# Mutating a minibinder against diflavin flavoprotein A 3

The target was a bacterial protein, diflavin flavoprotein A 3, possibly represented here by a single domain.

Target sequence: MAEETQEELLAALGRVPSGIYILTIGAGDESTGMLASWVQQAGFEPPQVSVALKSGRPINERIESGEPFAINIVGATQKHLLGHFGKGFAPGEPAFEGLELAATESGTPALAEAVGVLECRATGGVDAGDHRLIVAEVIAGRLQHDAAPMTHVRKRGDHY

Starting binder, 85 residues: QDLSQLSDEGKARELRRRARRAFKRRRRSHGRLFGEDFDDDDEDDDDFFKVDHPLIGEGLDSFMIMVNYFLDDEEFEELAAILDQ

Backbone model:
Amino acid sequence: MAEETQEELLAALGRVPSGIYILTIGAGDESTGMLASWVQQAGFEPPQVSVALKSGRPINERIESGEPFAINIVGATQKHLLGHFGKGFAPGEPAFEGLELAATESGTPALAEAVGVLECRATGGVDAGDHRLIVAEVIAGRLQHDAAPMTHVRKRGDHY
Amino acid sequence: QDLSQLSDEGKARELRRRARRAFKRRRRSHGRLFGEDFDDDDEDDDDFFKVDHPLIGEGLDSFMIMVNYFLDDEEFEELAAILDQ
């Protein structure tokens, strides 16, 4: 593809809007969280979402093995969550220090301040080039606060 | 600096160094970075500047979402160049 045509493609791709979410998984010392932006509703019956994650990440194996995980919806004003999870955790580093957790039916950690929580279990996935597109059933969920969700729009679609 | 000579860990550390520089400039120009719209103190911003471990795996992906959310195009391109080699 010509360089100018590729630039137009990436600019347009970057305008596909997304939310911002904290993906949480595990229990106790095995629990962690990460920012995710490529989460989309994928079905009504049963309720489903898709999550696109970079291929080869250790978390992908946990999710695709059927370990429950949660999608925590970040509110438009909750920039501190981006700072907290965006700093990047070392392996084994506690991910939730300074944050209040809420109970979930699956036992997966959830953020008490999140706008809403979707408890998920993967049912399948496909490769999408350098990403894994995971389909998950929403097995439980709730709204926690009445706030607008945070949105994310990029200038170019070749980076998050 | 010659980015092609950096190891993966070296690139991860350079990503963090460039991000800190950009955020320090923004903090001086725009005030609070990571707090809510209310008058919070800068404690959340300070946590960002304390971390010094390499960005690997999911941590890198989280970092790139965060920096692209906050930084302008020129600032972000400076960081992205490290990954693009």
């Amino acid at each position: 593809m010509a360089e100018e045509t590729q630039e137009e493609l990436l600019a347009a791709l970057g305008r596909v809007p997304s939310g911002i979410y904290i993906l949480t998984i595990g229990a106790g010392d095995e629990s962690t969280g990460m920012l995710a932006s490529w989460v989309q509703q994928a079905g009504f019956e049963p309720p489903q979402v898709s999550v696109a994650l970079k291929s080869g990440r250790p978390i992908n194996e946990r999710i695709e093995s059927g370990e429950p995980f949660a999608i925590n919806i970040v509110g438009a004003t909750q920039k501190h969550l981006l700072g907290h999870f965006g700093k990047g955790f070392a392996p084994g580093e506690p991910a939730f220090e300074g944050l209040e957790l809420a109970a979930t039916e699956s036992g997966t950690p959830a953020l008490a301040e999140a706008v809403g929580v979707l408890e998920c279990r993967a049912t399948g996935g496909v490769d999408a080039g350098d990403h894994r597109l995971i389909v998950a059933e929403v097995i439980a969920g709730r709204l926690q606060h009445d706030a607008a969700p945070m949105t994310h729009v990029r200038k170019r679609g070749d980076h998050y | 600096q010659d980015l092609s000579q950096l190891s993966d860990e070296g690139k991860a550390r350079e990503l963090r160094r460039r991000a800190r520089r950009a955020f320090k400039r923004r903090r001086r120009s725009h005030g609070r970075l990571f707090g809510e719209d209310f008058d919070d103190d800068d404690e959340d911003d300070d946590d960002f500047f304390k971390v010094d471990h390499p960005l690997i795996g999911e941590g890198l992906d989280s970092f790139m979402i965060m920096v692209n959310y906050f930084l302008d195009d020129e600032e972000f391109e400076e960081l992205a160049a490290i990954l693009d080699q």

The target's site combined a strand (Met34 to Ala36), a helical stretch (Lys79 to Lys87) and several loops, including those carrying Arg57, Glu93 and Met150 to Tyr160. The starting binder laid its helix 3 across this surface, with further contacts from helices 1 and 4 and a loop.

All structures and binding outcomes here are model predictions, and experiments might show otherwise. Each variant was made from, and compared with, the incumbent, meaning the best design up to that point.

## 1. D84H

The D84H change was predicted to hurt binding. In binder helix 4, Asp84 had only grazed the target's His159, whereas histidine packed against it. The closer contact did not explain the loss, and the starting design remained the incumbent.

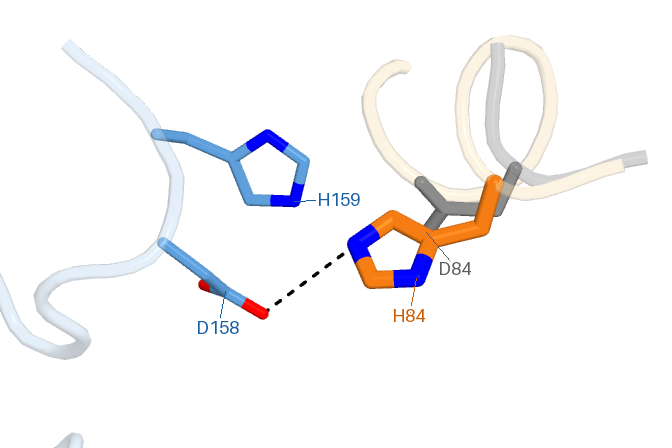
D84H beside target Asp158 and His159, with the old side chain in gray, the new one in orange and target residues in blue. Here and below, any dashes link polar atoms that lie close in one sampled model; only those that persist from model to model count as bonds in the text.

## 2. F76P

After F76P, computed affinity fell below the incumbent's. Binder Phe76, in helix 4, had rested on the target's His159, while proline made no lasting contact. Binder Asp72 gained hydrogen bonds to target His152 and His159, but Arg16 lost its bond to the backbone of target Lys87. Proline lacks both the aromatic ring and a backbone NH, so it may have cost packing and helix stability together. It was dropped.

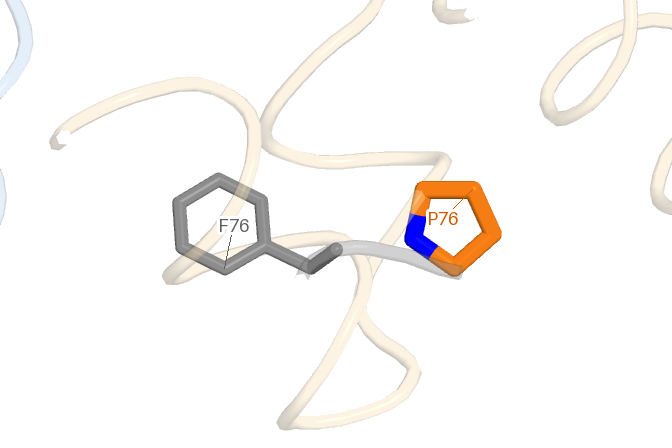
F76P, with the old binder laid onto the new pose and no target residue near enough to draw.

## 3. D73Q

Our model suggested that D73Q enhanced recognition of the target. Asp73, in binder helix 3, had formed a salt bridge with target Lys155, whereas the neutral glutamine merely brushed Thr151. The binder shifted, and its Arg26 replaced Arg16 at the backbone of target Lys87, also bonding to that of Gly88. The gain plausibly came from this new seating more than from glutamine's own contact. D73Q was carried forward.

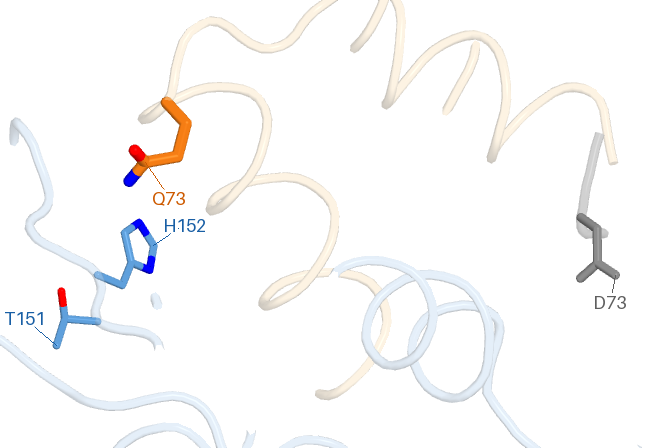
D73Q near target Thr151 and His152, with the old binder laid onto the new pose.

## 4. N68K

N68K against the incumbent gave a large predicted advantage to the incumbent. Asn68, in binder helix 3, had packed against target His159 and hydrogen-bonded to the Tyr160 backbone. With lysine, the binder could not be placed reliably. A long, charged side chain may have been a poor fit where a short amide had reached the backbone. Asn68 stayed.

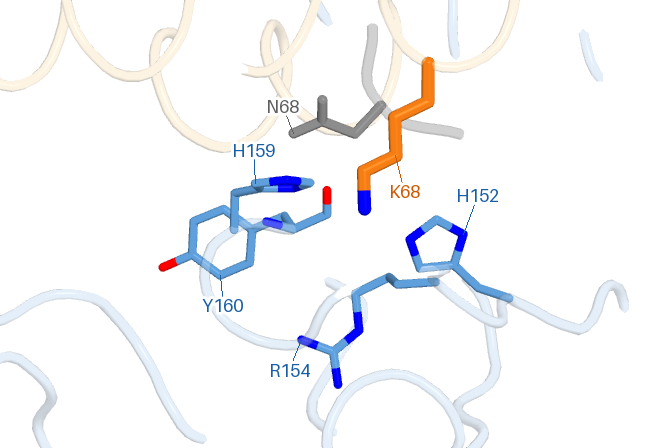
N68K among target His152, Arg154, His159 and Tyr160.

## 5. D52E

The D52E mutation left the binder's modelled grip as it was. In a binder loop, Asp52 had leaned on target Lys54 and formed a salt bridge with Arg57. The longer glutamate paired with both. The added bridge brought no evident benefit, perhaps because water weakens exposed charge pairs, and it was not kept.

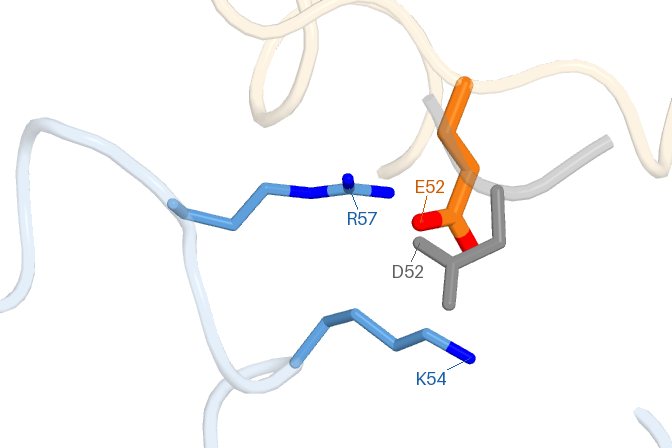
D52E with target Lys54 and Arg57.

## 6. I82Y

For I82Y, the predicted effect on binding was neutral. Ile82, in binder helix 4, had sat against target Gly83, and the larger tyrosine reached His80 as well. Meanwhile, binder Asp52 and Gly57 lost their links to target Arg57. These changes may have cancelled out, and the incumbent stood.

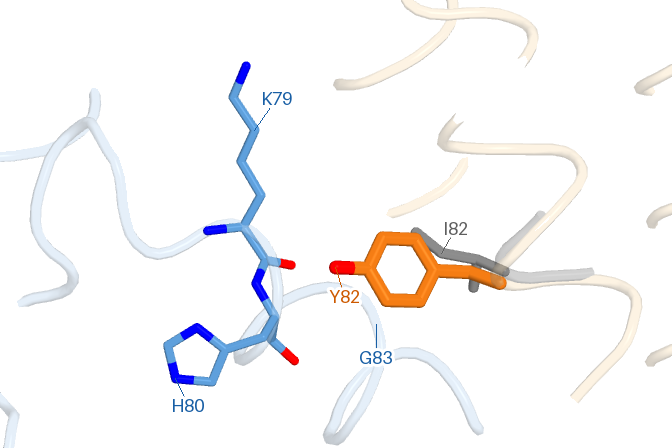
I82Y near target Lys79, His80 and Gly83.

## 7. Y69F

The Y69F change was computed to be neutral for binding. Tyr69, in binder helix 3, had nestled among target Ile20, Leu82, Met150 and His152, and phenylalanine kept all these partners. In this incumbent the ring seemed sufficient for the largely nonpolar patch. With nothing gained, Tyr69 was retained.

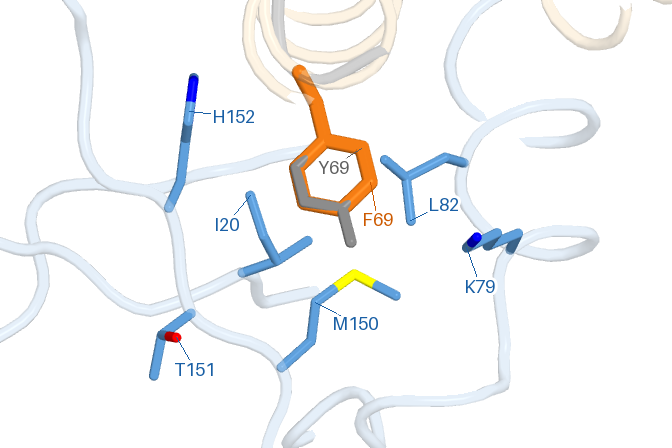
Y69F among target Ile20, Leu82, Met150 and His152.

## 8. R26K

After R26K, expected affinity was level with the incumbent's. Arg26, in binder helix 1, had hydrogen-bonded to the backbone of target Lys87 and Gly88 and paired with Glu93. Lysine gave up the Lys87 bond but kept the others and still packed against Lys87. A long, positive side chain of either kind apparently served. Arg26 stayed.

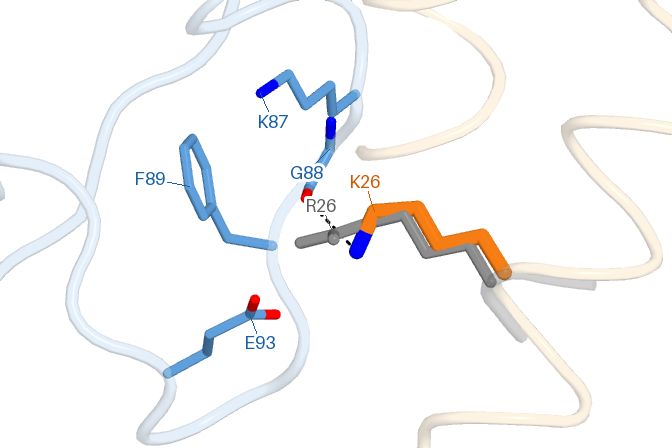
R26K with target Lys87, Gly88, Phe89 and Glu93.

## 9. R32F

Our model suggested that R32F did not affect recognition of the target. The binder's loop residue Arg32 had lain against target Pro91, while phenylalanine found no consistent partner. Binder Arg27 gained a bond to the backbone of target Gly88. The Pro91 contact looked dispensable, and the incumbent was unchanged.

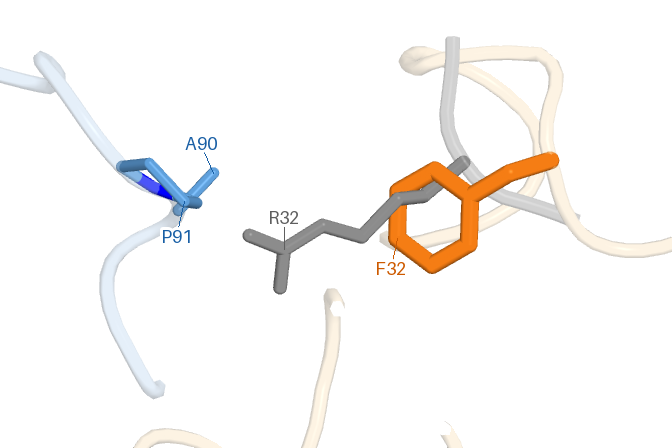
R32F near target Ala90 and Pro91.

## 10. D72M

D72M against the incumbent was a predicted tie. Asp72, in binder helix 3, had hydrogen-bonded to target His152 and His159. Methionine packed against Arg154 and Lys155 instead, while binder Asn68 picked up a bond to His159. The new contacts may have offset the lost ones. The mutation was not adopted.

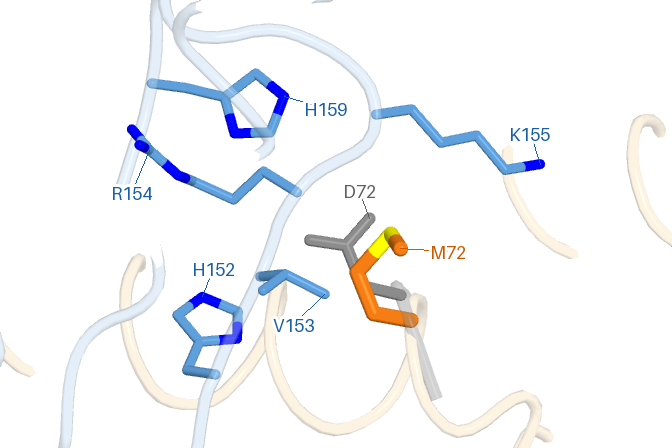
D72M among target His152, Arg154, Lys155 and His159.

## 11. R32Q

With R32Q, the binder's computed hold on the target neither tightened nor loosened. Glutamine at this loop position touched target Ala90 where arginine had touched Pro91. As phenylalanine had also tied, the position appeared to be a tolerant edge of the interface. Arg32 remained.

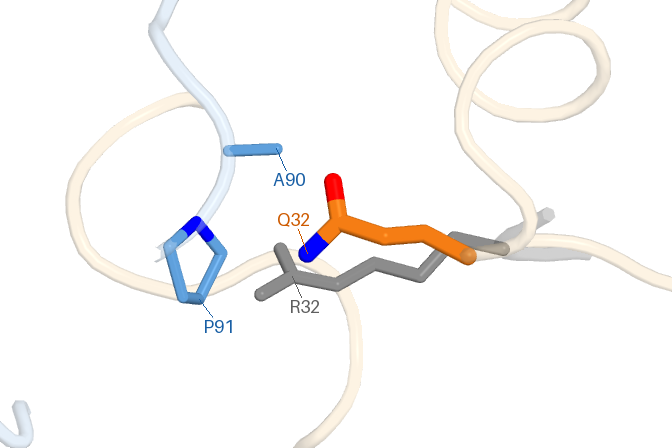
R32Q beside target Ala90 and Pro91.

## 12. E58M

The expected effect of E58M on binding was neutral. Glu58, in a binder loop, had packed against target Met34 and Ile59, and methionine kept only Ile59. Neither the charge nor the Met34 contact seemed essential, and the variant was set aside.

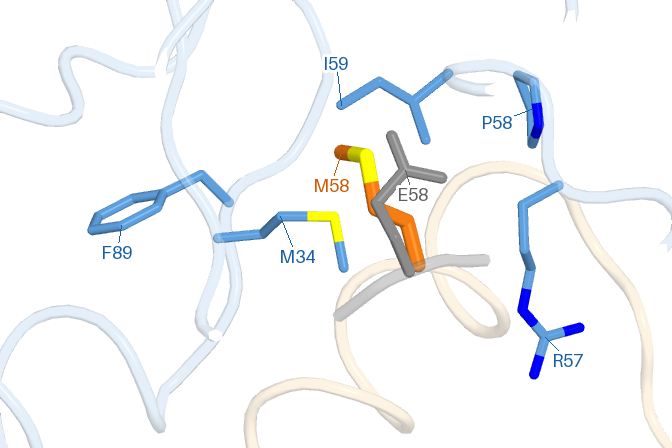
E58M near target Met34, Arg57, Pro58 and Ile59.

## 13. D72S

The D72S change was predicted to hurt binding severely. In place of binder Asp72 and its bonds to target His152 and His159, serine left no dependable model of the complex. Losing those bonds or the charge could not be the whole reason, since methionine had been tolerated. Serine may have been too short to make substitute contacts, or less supportive of helix 3. It was discarded.

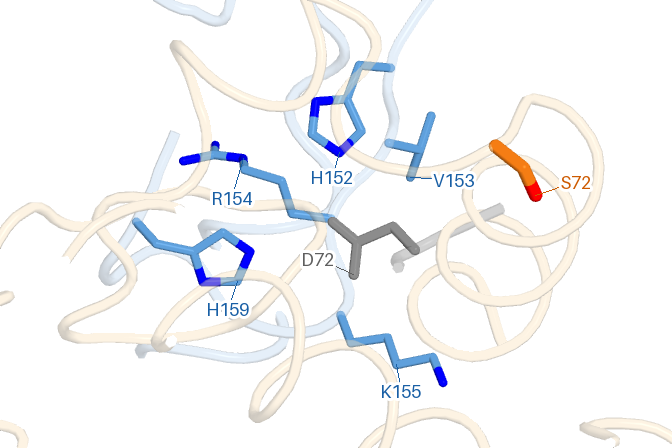
D72S near target His152, Arg154, Lys155 and His159, with the variant laid onto the earlier design's pose.

## 14. F63Y

After F63Y, predicted affinity rose above the incumbent's. Phe63, in binder helix 3, had scarcely met target Gly86, whereas Tyr63 formed a hydrogen bond with it, backbone to backbone. Binder Val51 gained packing on target Tyr160 and Ile56 on Lys54, while Asp52 and Gly57 let go of Arg57. The new bond did not involve the hydroxyl, so tyrosine probably helped indirectly, by adjusting how the helix and loop sat. F63Y joined D73Q in the incumbent.

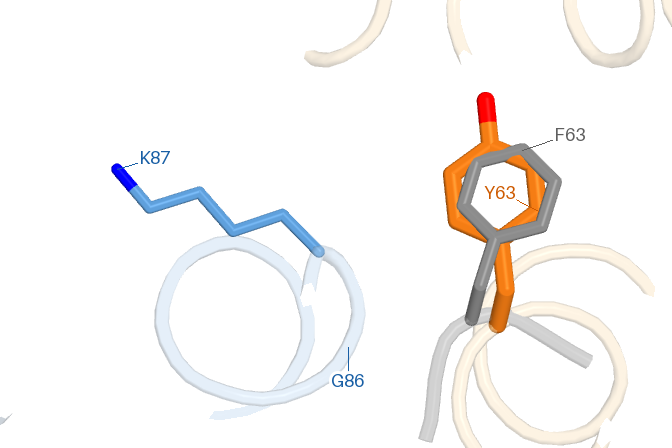
F63Y beside target Gly86 and Lys87.

## 15. Y69F

Our model suggested that Y69F, now combined with F63Y, hindered recognition of the target. Phenylalanine kept tyrosine's contacts with target Leu82, Met150 and His152 and added Ile20. Elsewhere, among other changes, binder His30 lost its bond to target Glu93, and the new Val51 and Ile56 contacts disappeared. Given the earlier tie, the cost seemed to depend on the surrounding design more than on local packing. Tyr69 was kept.

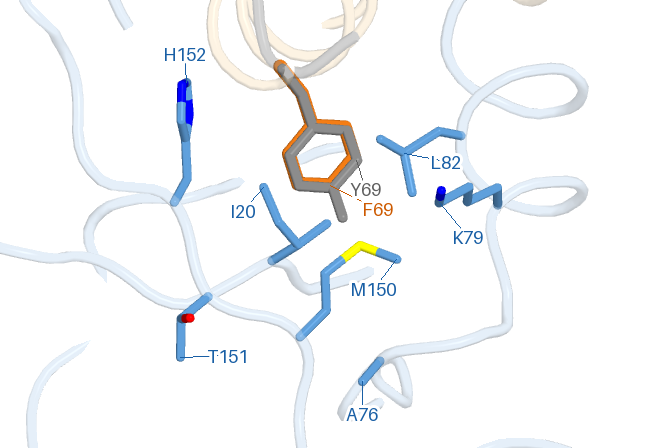
Y69F in the binder carrying Tyr63, among target Ile20, Leu82, Met150 and His152.

## 16. S62N

S62N against the incumbent gave the predicted advantage to the incumbent. Ser62, in binder helix 3, had packed against target Leu35 and hydrogen-bonded to its backbone and to Arg57. Asparagine kept the Leu35 bond but lost Arg57, packing against Met34 and Gly86 instead. Binder Ile65 also lost touch with target Ser37, suggesting that the bulkier residue nudged the helix away from the strand. The mutation was dropped.

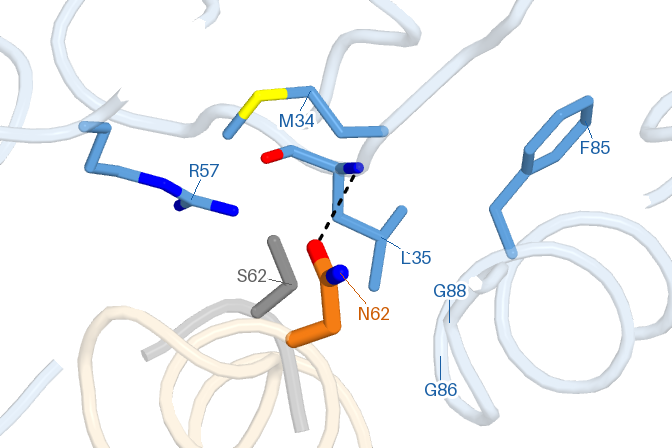
S62N among target Met34, Leu35, Arg57 and Gly86.

## 17. L55A

The L55A mutation loosened the binder's modelled grip. Neither leucine nor alanine at this loop position made sustained contact with the target, yet binder Ser62 lost its bond to target Arg57. Leucine may have braced the binder's own structure, though the contacts could not establish this. Leu55 stayed.

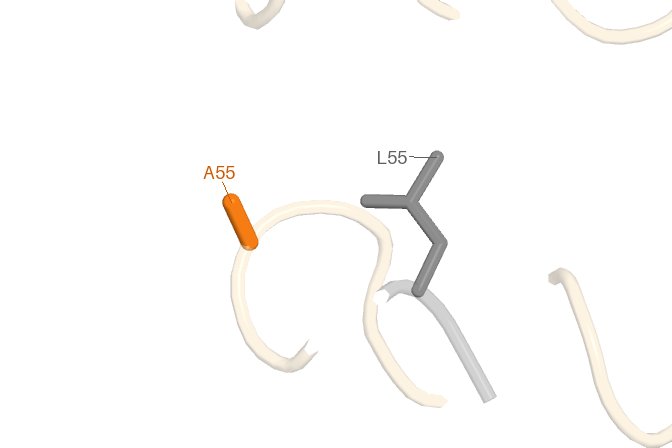
L55A, with the old binder laid onto the new pose and no target residue within drawing range.

## 18. H30L

For H30L, the predicted effect on binding was unfavorable. His30, in binder helix 1, had hydrogen-bonded to target Glu93, while leucine only skimmed Ala90. Binder Val51 and Ile56 came away from target Tyr160, although Gly57 and Glu58 gained contacts with Arg57. A nonpolar side chain cannot hydrogen-bond to a carboxylate, which probably contributed. His30 was retained.

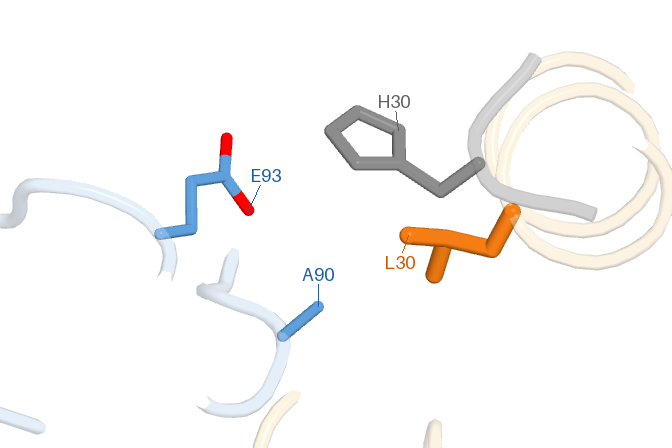
H30L near target Ala90 and Glu93.

## The final design and what the target wants

The best design carried D73Q and F63Y. It was predicted to bind far better than the start, with a confidently modelled interface.

Final sequence: QDLSQLSDEGKARELRRRARRAFKRRRRSHGRLFGEDFDDDDEDDDDFFKVDHPLIGEGLDSYMIMVNYFLDQEEFEELAAILDQ

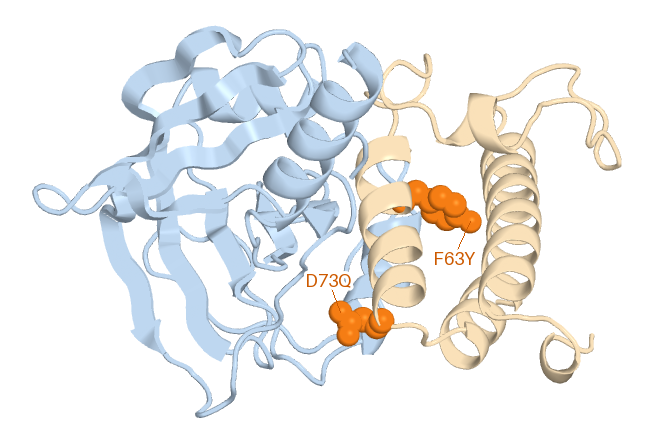
The final complex, with the target in pale blue, the binder in pale orange and the side chains that differ from the start as orange spheres.

The predictions favored an interface built on binder helix 3. They preferred a small polar Ser62 at target Leu35 and Arg57, a short amide at Asn68 beside target Tyr160, and an aromatic Tyr69 against target Leu82, Met150 and His152. Position 72 took aspartate, which bonded to target His152, or methionine, which packed nearby. Gln73 and Tyr63 seemed to help mainly through how the binder sat.

Other helix 3 residues made contacts but were never varied. Binder Asp61 paired with target Arg57, Ile65 covered the target's Leu35 to Ser37, and Met66 and Phe70 packed on its Leu82.

Beyond that helix, the predictions favored a long, positive residue at binder position 26 and a hydrogen-bonding one at 30, both facing target Glu93, along with leucine at 55. Binder positions 32, 52, 58 and 82 tolerated the substitutions tried, without gain.

The computed results argued most strongly against lysine at 68 and serine at 72. They also disfavored asparagine at 62, alanine at 55, leucine at 30, proline at 76, histidine at 84 and, once Tyr63 was present, phenylalanine at 69. An added contact alone did not reliably improve predicted binding.